Comparing antibody variants against an AsnC/Lrp ligand-binding domain

The target was a Bacillales protein containing the ligand-binding domain of the AsnC/Lrp family of transcription regulators.

Target sequence: MEDKKIISEYCTVFNLRDLNRGTTTFILIKTEHCQALVDFCEEAEEVTDLFRISGEFNYLIKVQTASVEELAEFQDSLVHIGPSKSHICLKNILENRVLL

The site spanned helices, nearby loops and a short stretch of strand. It included many acidic residues, among them Asp39, Glu42, Glu43, Glu45, Glu46 and Glu73, beside a hydrophobic patch formed by Ala36, Phe40, Leu78 and Ile81.

The binder was an antibody Fv, starting from these sequences: VH: QVQLVESGGGVVRPGRSLRLSCAASGFSIRRKKMNWVRQAPGKGLEWVAYIRSKGNEIYYRDSVKGRFTISRDDSKNTLYLQMNSLRTEDTAVYYCARNYFHIVEEPFLLMMKLVWGLGTTVTVSS VL: DIVMTQSPLSLSVTPGEPASISCRSSQSLLNKNGNNLLDWYLQKPGHSPQLLIYLASYRDSGVPDRFSGSGSGTEYTLKISRVEAEDVGVYYCMQHLQAQLTFGQGTKLEIK

Modelled complex:
């Protein structure tokens, strides 16, 4: 049944504020140590998404933390991997839109 | 300044219960992998239980399955071990331990290090 | 469950002499990236265990260079090139390939 490829999986979208999950941060990283970064992000449950991207930085990490202290600890775990820029998400305006 | 402090140990008779607590300070246990490890007097280290960040993955040593329950309360920043039907062979110092993952350089690798608590003593005797 | 077997279980060493401790696992400790998920801990009397060697062969920060680790797969060795009085304690190998951590039985190091 080849027409089943339109829906590859189902997921549930949660309101993160209602779950008391704190703040979303986007971290741009430039690194030559790609496997080490991937391995770390696979272990770190704070990471919801990891993308290989183009441009000055080659990775984008989406991180969920409950506090500034948690974010700082997460960043310390990566401090040697390469240059980074962190951007705290202030407001979710449009997220998880499906385009068919 | 990162610290794990266990409490709730004591002297009890076989068949009784104890609840151990492990209070974390300097970090949040939320989304952290946590363990209990014990050491009987004059004996080696023995892993007891593991709990994943959401409590969705729990493992026990065979000798404690059905008697011990590991749990966490992220709002209190505390790990627990409920120990029921205690036996004399459960006599040990109980350590709380966190799996800490970070990148090391030279070479660049993912490293895991256990962060250990101070321990609390449980004595089960007639 | 991965079984860890240490030998010897007790070791008495003259200060300045070398020491060697072996650890065998019931299955390979290599992960998908070729790293050996085997660590060495030292527990001094009255203290919590402290990390010495991670990933079979790397010294943790502050560990003297007289400590070295080697091995791969199922067989691992910790060596102390010149034993000093502060090296007394119990040495453990530990695997963390699985969430269920397992330790060797421990090797007690004493000074002759």
């Amino acid at each position: 049944m080849e027409d089943k490829k339109i829906i590859s999986e189902y997921c549930t979208v949660f309101n993160l504020r209602d779950l008391n999950r704190g703040t979303t941060t986007f971290i741009l990283i430039k690194t030559e140590h790609c496997q080490a970064l991937v391995d770390f992000c696979e272990e770190a449950e704070e990471v919801t998404d990891l993308f290989r991207i183009s441009g000055e930085f080659n990775y984008l990490i989406k991180v969920q933390t409950a506090s500034v202290e948690e974010l700082a600890e997460f960043q310390d775990s990566l401090v040697h991997i390469g240059p980074s820029k962190s951007h705290i998400c202030l407001k979710n305006i449009l997220e998880n839109r499906v385009l068919l | 300044q990162v610290q794990l402090v266990e409490s709730g140990g004591g002297v009890v008779r076989p068949g009784r219960s104890l609840r151990l607590s492990c209070a974390a300070s300097g970090f949040s246990i939320r989304r952290k992998k946590m363990n209990w490890v014990r050491q009987a007097p004059g004996k080696g280290l023995e892993w007891v239980a593991y709990i994943r960040s959401k409590g969705n993955e729990i493992y026990y040593r065979d000798s404690v399955k059905g008697r011990f329950t590991i749990s966490r309360d992220d709002s209190k920043n505390t790990l627990y071990l409920q120990m029921n039907s205690l036996r004399t062979e459960d006599t040990a110092v109980y350590y709380c331990a966190r799996n800490y993952f970070h990148i090391v350089e030279e070479p660049f690798l993912l490293m895991m290090k256990l962060v250990w608590g101070l321990g609390t003593t449980v004595t089960v005797s007639s | 469950d991965i079984v860890m077997t240490q030998s010897p279980l007790s070791l008495s060493v003259t200060p300045g002499e070398p020491a060697s401790i072996s650890c065998r696992s019931s299955q390979s400790l290599l992960n998908k990236n070729g790293n050996n998920l085997l660590d060495w801990y030292l527990q001094k009397p009255g203290h919590s265990p402290q990390l010495l060697i991670y990933l079979a062969s790397y010294r943790d920060s502050g560990v003297p260079d007289r400590f070295s680790g080697s091995g791969s797969g199922t067989e691992y060795t910790l060596k102390i090139s010149r034993v000093e009085a502060e090296d007394v304690g119990v040495y453990y190998c530990m695997q963390h390939l699985q969430a269920q951590l397992t330790f060797g039985q421990g090797t007690k190091l004493e000074i002759k």

Residues are numbered sequentially along each chain, not by an antibody scheme. All structures and effects on binding were computational predictions, not measurements. Each mutant was built from and compared with the working design, the best variant up to that point.

The first mutant carried light-chain Asn33→Arg in CDR-L1, where the asparagine lay against target Gln35 and hydrogen-bonded to Asp39. Predicted binding was stronger, and this became the working design. Arginine kept the Gln35 contact and formed a salt bridge with Asp39, so a full positive charge probably suited that carboxylate better than a neutral amide.

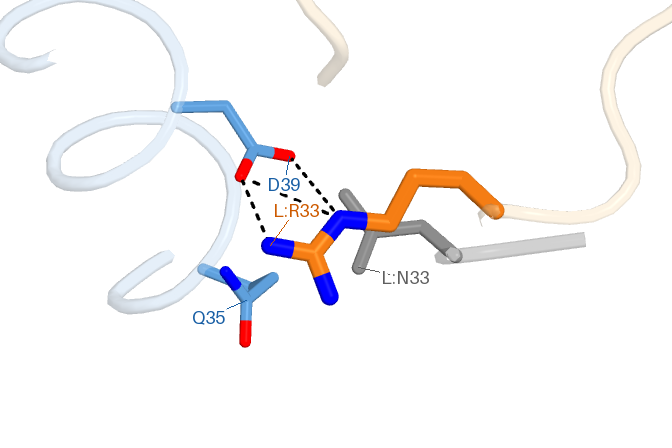
Light-chain Asn33→Arg beside target Gln35 and Asp39, with the old side chain gray, the new one orange and target residues blue. Here and below, any dashes link polar atoms that lie close in one sampled model; some don't hold up in repeat predictions, and the text doesn't count them.

Heavy-chain Phe101→Arg replaced a CDR-H3 ring that rested on target Glu43. The mutant was predicted to bind worse and was set aside. Arginine touched target Glu43 and Ala44, paired with Glu46 and made a backbone hydrogen bond to Ser77. Those gains did not explain the result, though the ring may have helped shape the loop.

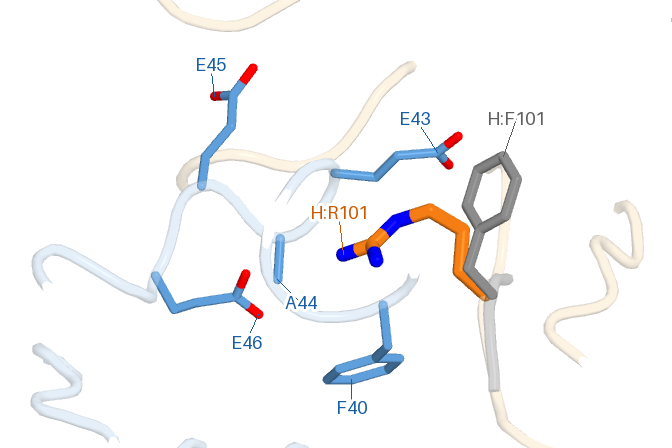
Heavy-chain Phe101→Arg with target Glu43, Ala44 and Glu46.

Heavy-chain Asn99→Glu and His102→Tyr came together in CDR-H3. The asparagine had no stable target contact, while the histidine touched target Ser77. The modelled interaction got much weaker, and the antibody could not be placed reliably. Another negative charge near an acidic surface or a larger ring could have been responsible.

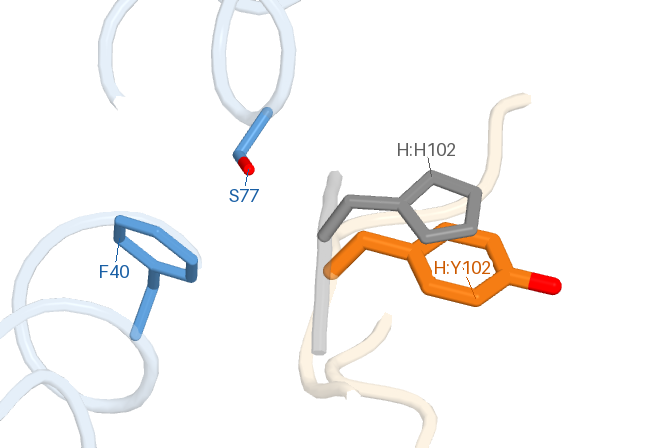
Heavy-chain His102→Tyr with target Phe40 and Ser77.

In CDR-H1, heavy-chain Arg31→Asn shortened a residue that touched target Glu45, Glu46 and Gln64 and hydrogen-bonded to the Gln64 backbone. Predicted binding was about the same, so the working design kept arginine. Asparagine still lay against both glutamates, suggesting that reaching Gln64 added little.

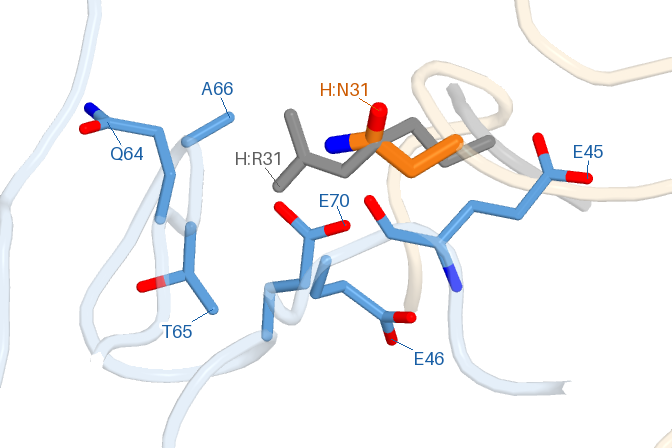
Heavy-chain Arg31→Asn with target Glu45, Glu46 and Gln64.

Heavy-chain Lys32→Asn and Lys33→Glu replaced CDR-H1 lysines that formed salt bridges with target Glu46 and Glu43, respectively. The pair was expected to reduce affinity and was dropped. Both bridges disappeared, as did one between heavy-chain Arg98 and target Glu73. The new glutamate sat close to target Glu43, making repulsion a plausible contributor.

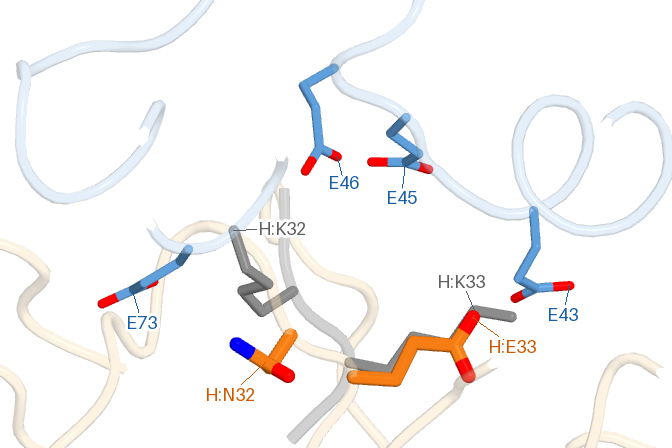
Heavy-chain Lys32→Asn and Lys33→Glu with target Glu43, Glu45, Glu46 and Glu73.

Heavy-chain Ile103→Val trimmed a CDR-H3 residue that nestled against target Ala36, Phe40 and Ile81 and shared a backbone hydrogen bond with Ser77. The modelled interaction was essentially unchanged, and isoleucine stayed. Valine preserved these contacts and also touched target Leu78, so the hydrophobic patch apparently accepted a smaller branched side chain.

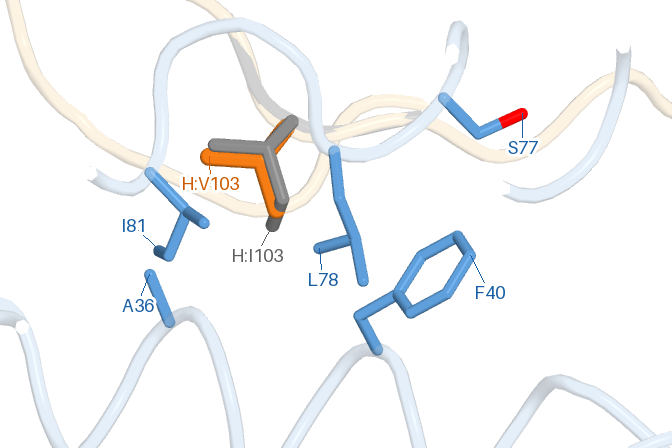
Heavy-chain Ile103→Val with target Ala36, Phe40, Ser77, Leu78 and Ile81.

Further along CDR-H3, heavy-chain Glu105→Met replaced a residue that both touched and hydrogen-bonded to target His80. This was predicted to impair binding. Methionine remained against the histidine but lost the hydrogen bond, suggesting that a polar partner was useful there.

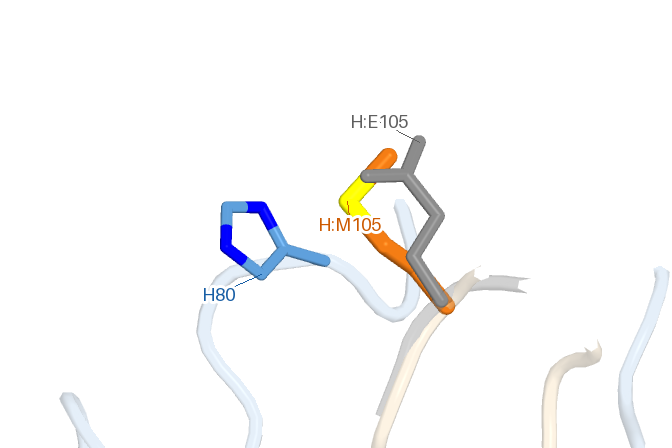
Heavy-chain Glu105→Met with target His80.

Heavy-chain Lys33→Arg kept the positive charge that paired with target Glu43. Predicted binding was weaker. Arginine formed salt bridges with both target Glu43 and Glu45 and hydrogen-bonded to the Glu43 backbone, so the contacts offered no clear explanation.

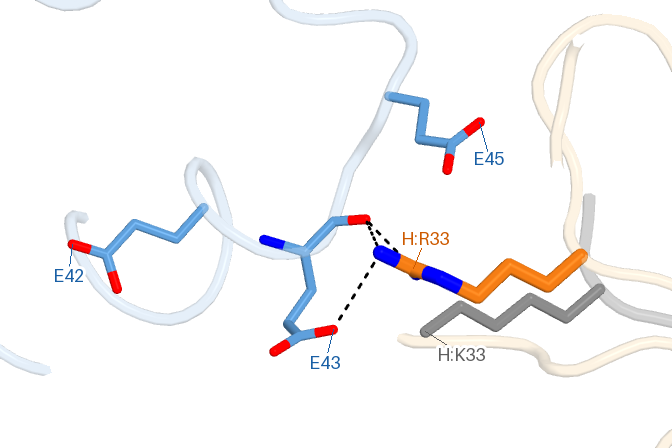
Heavy-chain Lys33→Arg with target Glu42, Glu43 and Glu45.

Next door, heavy-chain Lys32→Gly removed the side chain that paired with target Glu46. Expected affinity stayed about level, and the change was not carried forward. Glycine made no lasting contact, and heavy-chain His102 and Ile103 lost their contacts with target Ser77, while heavy-chain Lys33 gained a hydrogen bond to the target Glu43 backbone. The Glu46 bridge appeared dispensable.

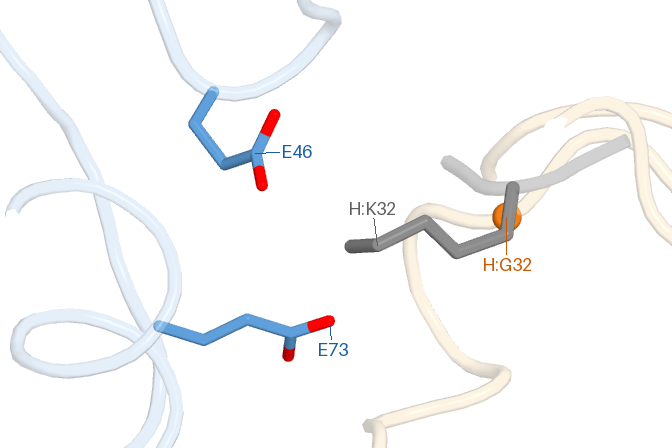
Heavy-chain Lys32→Gly with target Glu46 and Glu73.

The next mutant combined heavy-chain Phe108→Ser with light-chain Arg33→Asn. The CDR-H3 phenylalanine lay against target His33 and His80, while the arginine touched target Gln35 and paired with Asp39. It was predicted to bind far worse, and no dependable model of the complex emerged. Undoing the earlier arginine change probably cost something, but the serine's share could not be separated out.

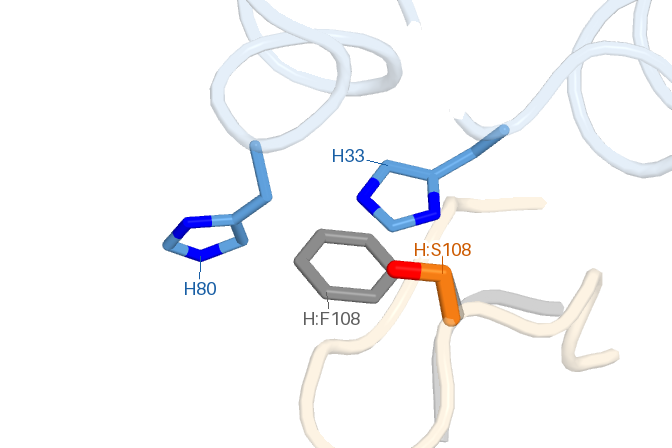
Heavy-chain Phe108→Ser with target His33 and His80.

Heavy-chain Phe101→Gln and Leu110→Asn put amides at two hydrophobic CDR-H3 positions. Both old residues touched target Glu43, and the leucine also met Asp39 and Phe40. Predicted binding was much weaker, with the antibody's position left uncertain. Lost nonpolar packing was a reasonable explanation, although neither change was tested alone.

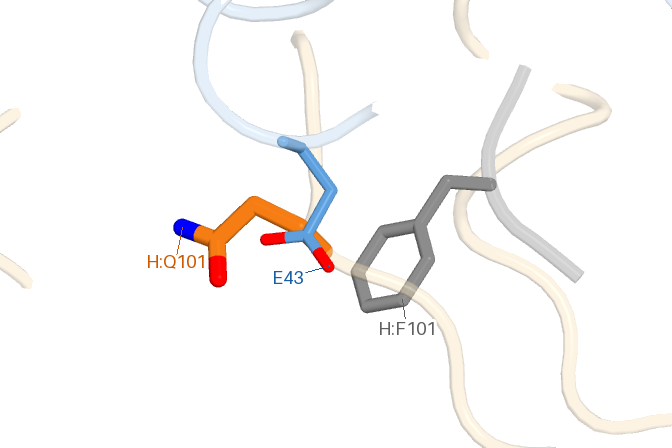
Heavy-chain Phe101→Gln, laid onto the earlier design's pose, with target Glu43.

Heavy-chain Lys33→His placed a ring where lysine formed its salt bridge with target Glu43. The change was expected to reduce affinity sharply, and the model was too uncertain to show new contacts. Histidine is shorter and mostly neutral. Since arginine had also fallen short, the position seemed to favor lysine's slender shape as well as its charge.

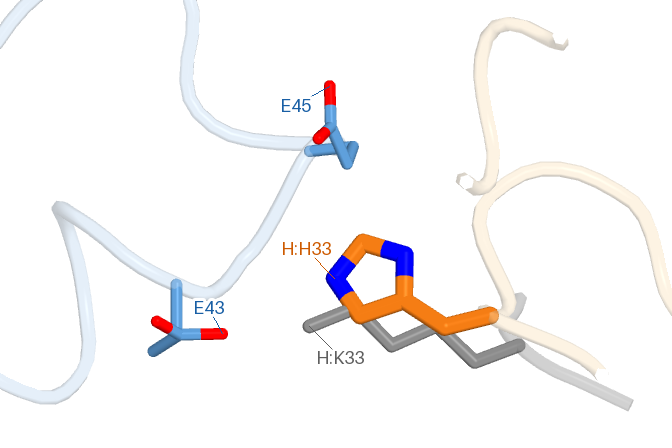
Heavy-chain Lys33→His with target Glu43 and Glu45.

Heavy-chain Phe108→Met exchanged the ring against target His33 and His80 for a flexible nonpolar chain. The mutant was predicted to bind about as well and was not adopted. Methionine touched both histidines and target Ile81, suggesting that an aromatic ring was not required.

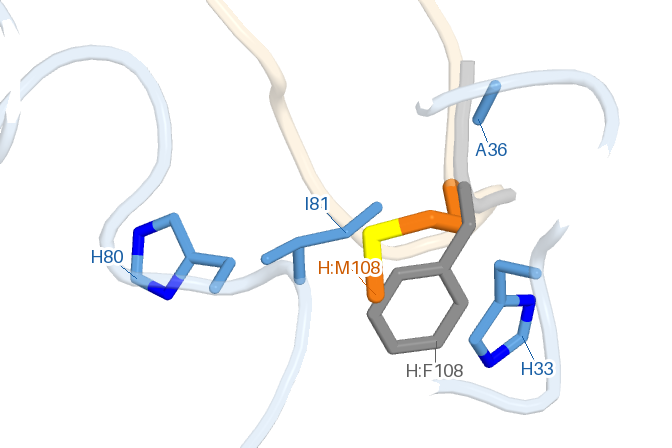
Heavy-chain Phe108→Met with target His33, His80 and Ile81.

Light-chain Arg33→Tyr replaced the partner of target Gln35 and Asp39. The modelled interaction became far weaker, leaving no trustworthy bound arrangement. Tyrosine could not supply the salt bridge, but neither could the original asparagine, so the ring's bulk may have added to the cost.

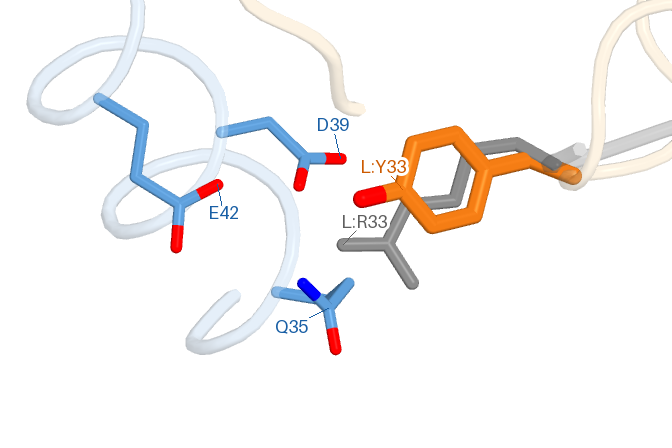
Light-chain Arg33→Tyr, laid onto the earlier design's pose, with target Gln35, Asp39 and Glu42.

Heavy-chain Phe108→Ile put a branched side chain where the ring met target His33 and His80. This was predicted to improve binding, and the mutant became the working design. Isoleucine touched the same histidines. Elsewhere, heavy-chain Arg30 met target Ala66, heavy-chain Lys32 paired with target Glu73, and heavy-chain Lys33 hydrogen-bonded to the target Glu43 backbone. Being more compact than phenylalanine or methionine, isoleucine may have let the antibody settle more snugly.

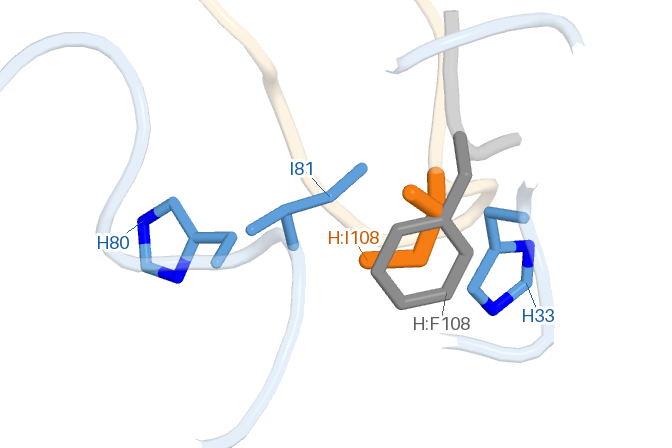
Heavy-chain Phe108→Ile with target His33, His80 and Ile81.

Heavy-chain Arg31→Asn was then paired with heavy-chain Leu109→Lys. The arginine lay against target Glu45 and Glu46, while the CDR-H3 leucine only grazed target Ala36. The combination was expected to enhance affinity, and both changes entered the working design. Asparagine kept both glutamate contacts, and lysine found no consistent partner. The asparagine change had been neutral in an earlier background, which hinted at a role for the lysine, perhaps through long-range attraction to the acidic surface. The contacts did not settle it.

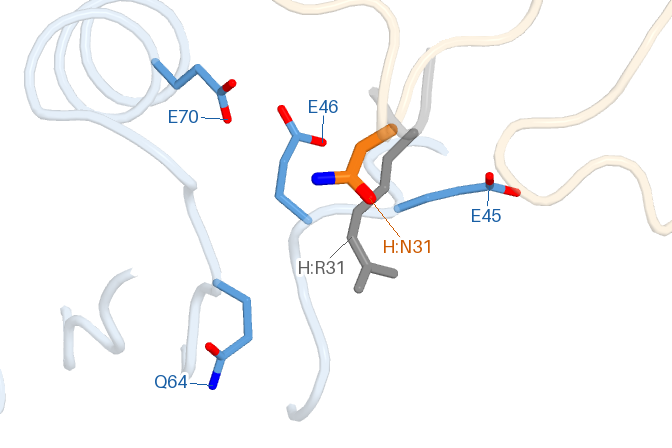
Heavy-chain Arg31→Asn with target Glu45, Glu46, Gln64 and Glu70.

Heavy-chain Arg52→Tyr in CDR-H2 and light-chain Lys32→Arg in CDR-L1 altered residues that formed salt bridges with target Glu45 and Glu42, respectively. Predicted binding was weaker, and neither change was kept. Tyrosine still touched Glu45 and hydrogen-bonded to the target Glu43 backbone, but the new arginine made no stable contact. Heavy-chain Ser53 also lost contacts with Glu45. Losing two salt bridges was the likely cause, with each one's share unknown.

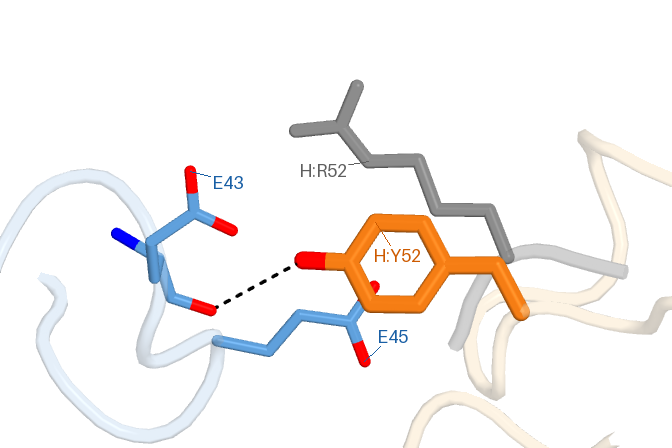
Heavy-chain Arg52→Tyr with target Glu43 and Glu45.

Heavy-chain Ile103→Met changed a residue that by now touched target Ala36, Phe40, Leu78, His80 and Ile81. The mutant was predicted to bind much worse. Methionine kept the backbone hydrogen bond with target Ser77 but lost His80 and Ile81. Given that valine had been tolerated, the patch probably preferred a side chain branched close to the backbone.

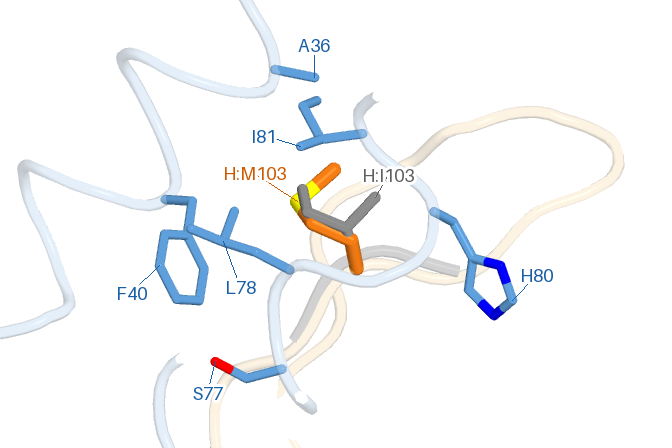
Heavy-chain Ile103→Met with target Ala36, Phe40, Leu78, His80 and Ile81.

The best design of the series carried light-chain Asn33→Arg and heavy-chain Arg31→Asn, Phe108→Ile and Leu109→Lys. It was predicted to bind far better than the start, with moderate confidence in the modelled interface.

Final sequences: VH: QVQLVESGGGVVRPGRSLRLSCAASGFSIRNKKMNWVRQAPGKGLEWVAYIRSKGNEIYYRDSVKGRFTISRDDSKNTLYLQMNSLRTEDTAVYYCARNYFHIVEEPIKLMMKLVWGLGTTVTVSS VL: DIVMTQSPLSLSVTPGEPASISCRSSQSLLNKRGNNLLDWYLQKPGHSPQLLIYLASYRDSGVPDRFSGSGSGTEYTLKISRVEAEDVGVYYCMQHLQAQLTFGQGTKLEIK

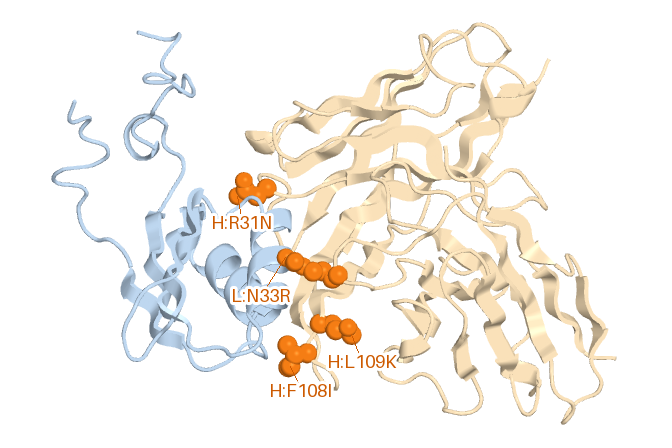
The whole final complex, with the target pale blue, the binder pale orange and side chains that differ from the start as orange spheres.

Overall, the predictions favored a hydrophobic CDR-H3 core flanked by well-placed positive charges. In the heavy chain, that meant isoleucine or valine at 103 against the patch around target Phe40, a compact isoleucine at 108 against target His33 and His80, and a hydrogen-bonding glutamate at 105. They also supported keeping heavy-chain Phe101 and, less directly, Leu110. Along the acidic surface, the clearest preferences were light-chain Arg33 for target Asp39 and heavy-chain Lys33 for target Glu43. Heavy-chain Arg52 and light-chain Lys32 were supported only as a pair, while heavy-chain positions 31 and 32 were more forgiving.

The predictions argued against rings at position 33 of either chain, methionine at heavy-chain 103 and, from paired changes only, polar replacements in the core or an acidic residue facing target Glu43. Extra salt bridges alone did not ensure stronger predicted binding: a side chain apparently had to suit its position in shape as well as charge.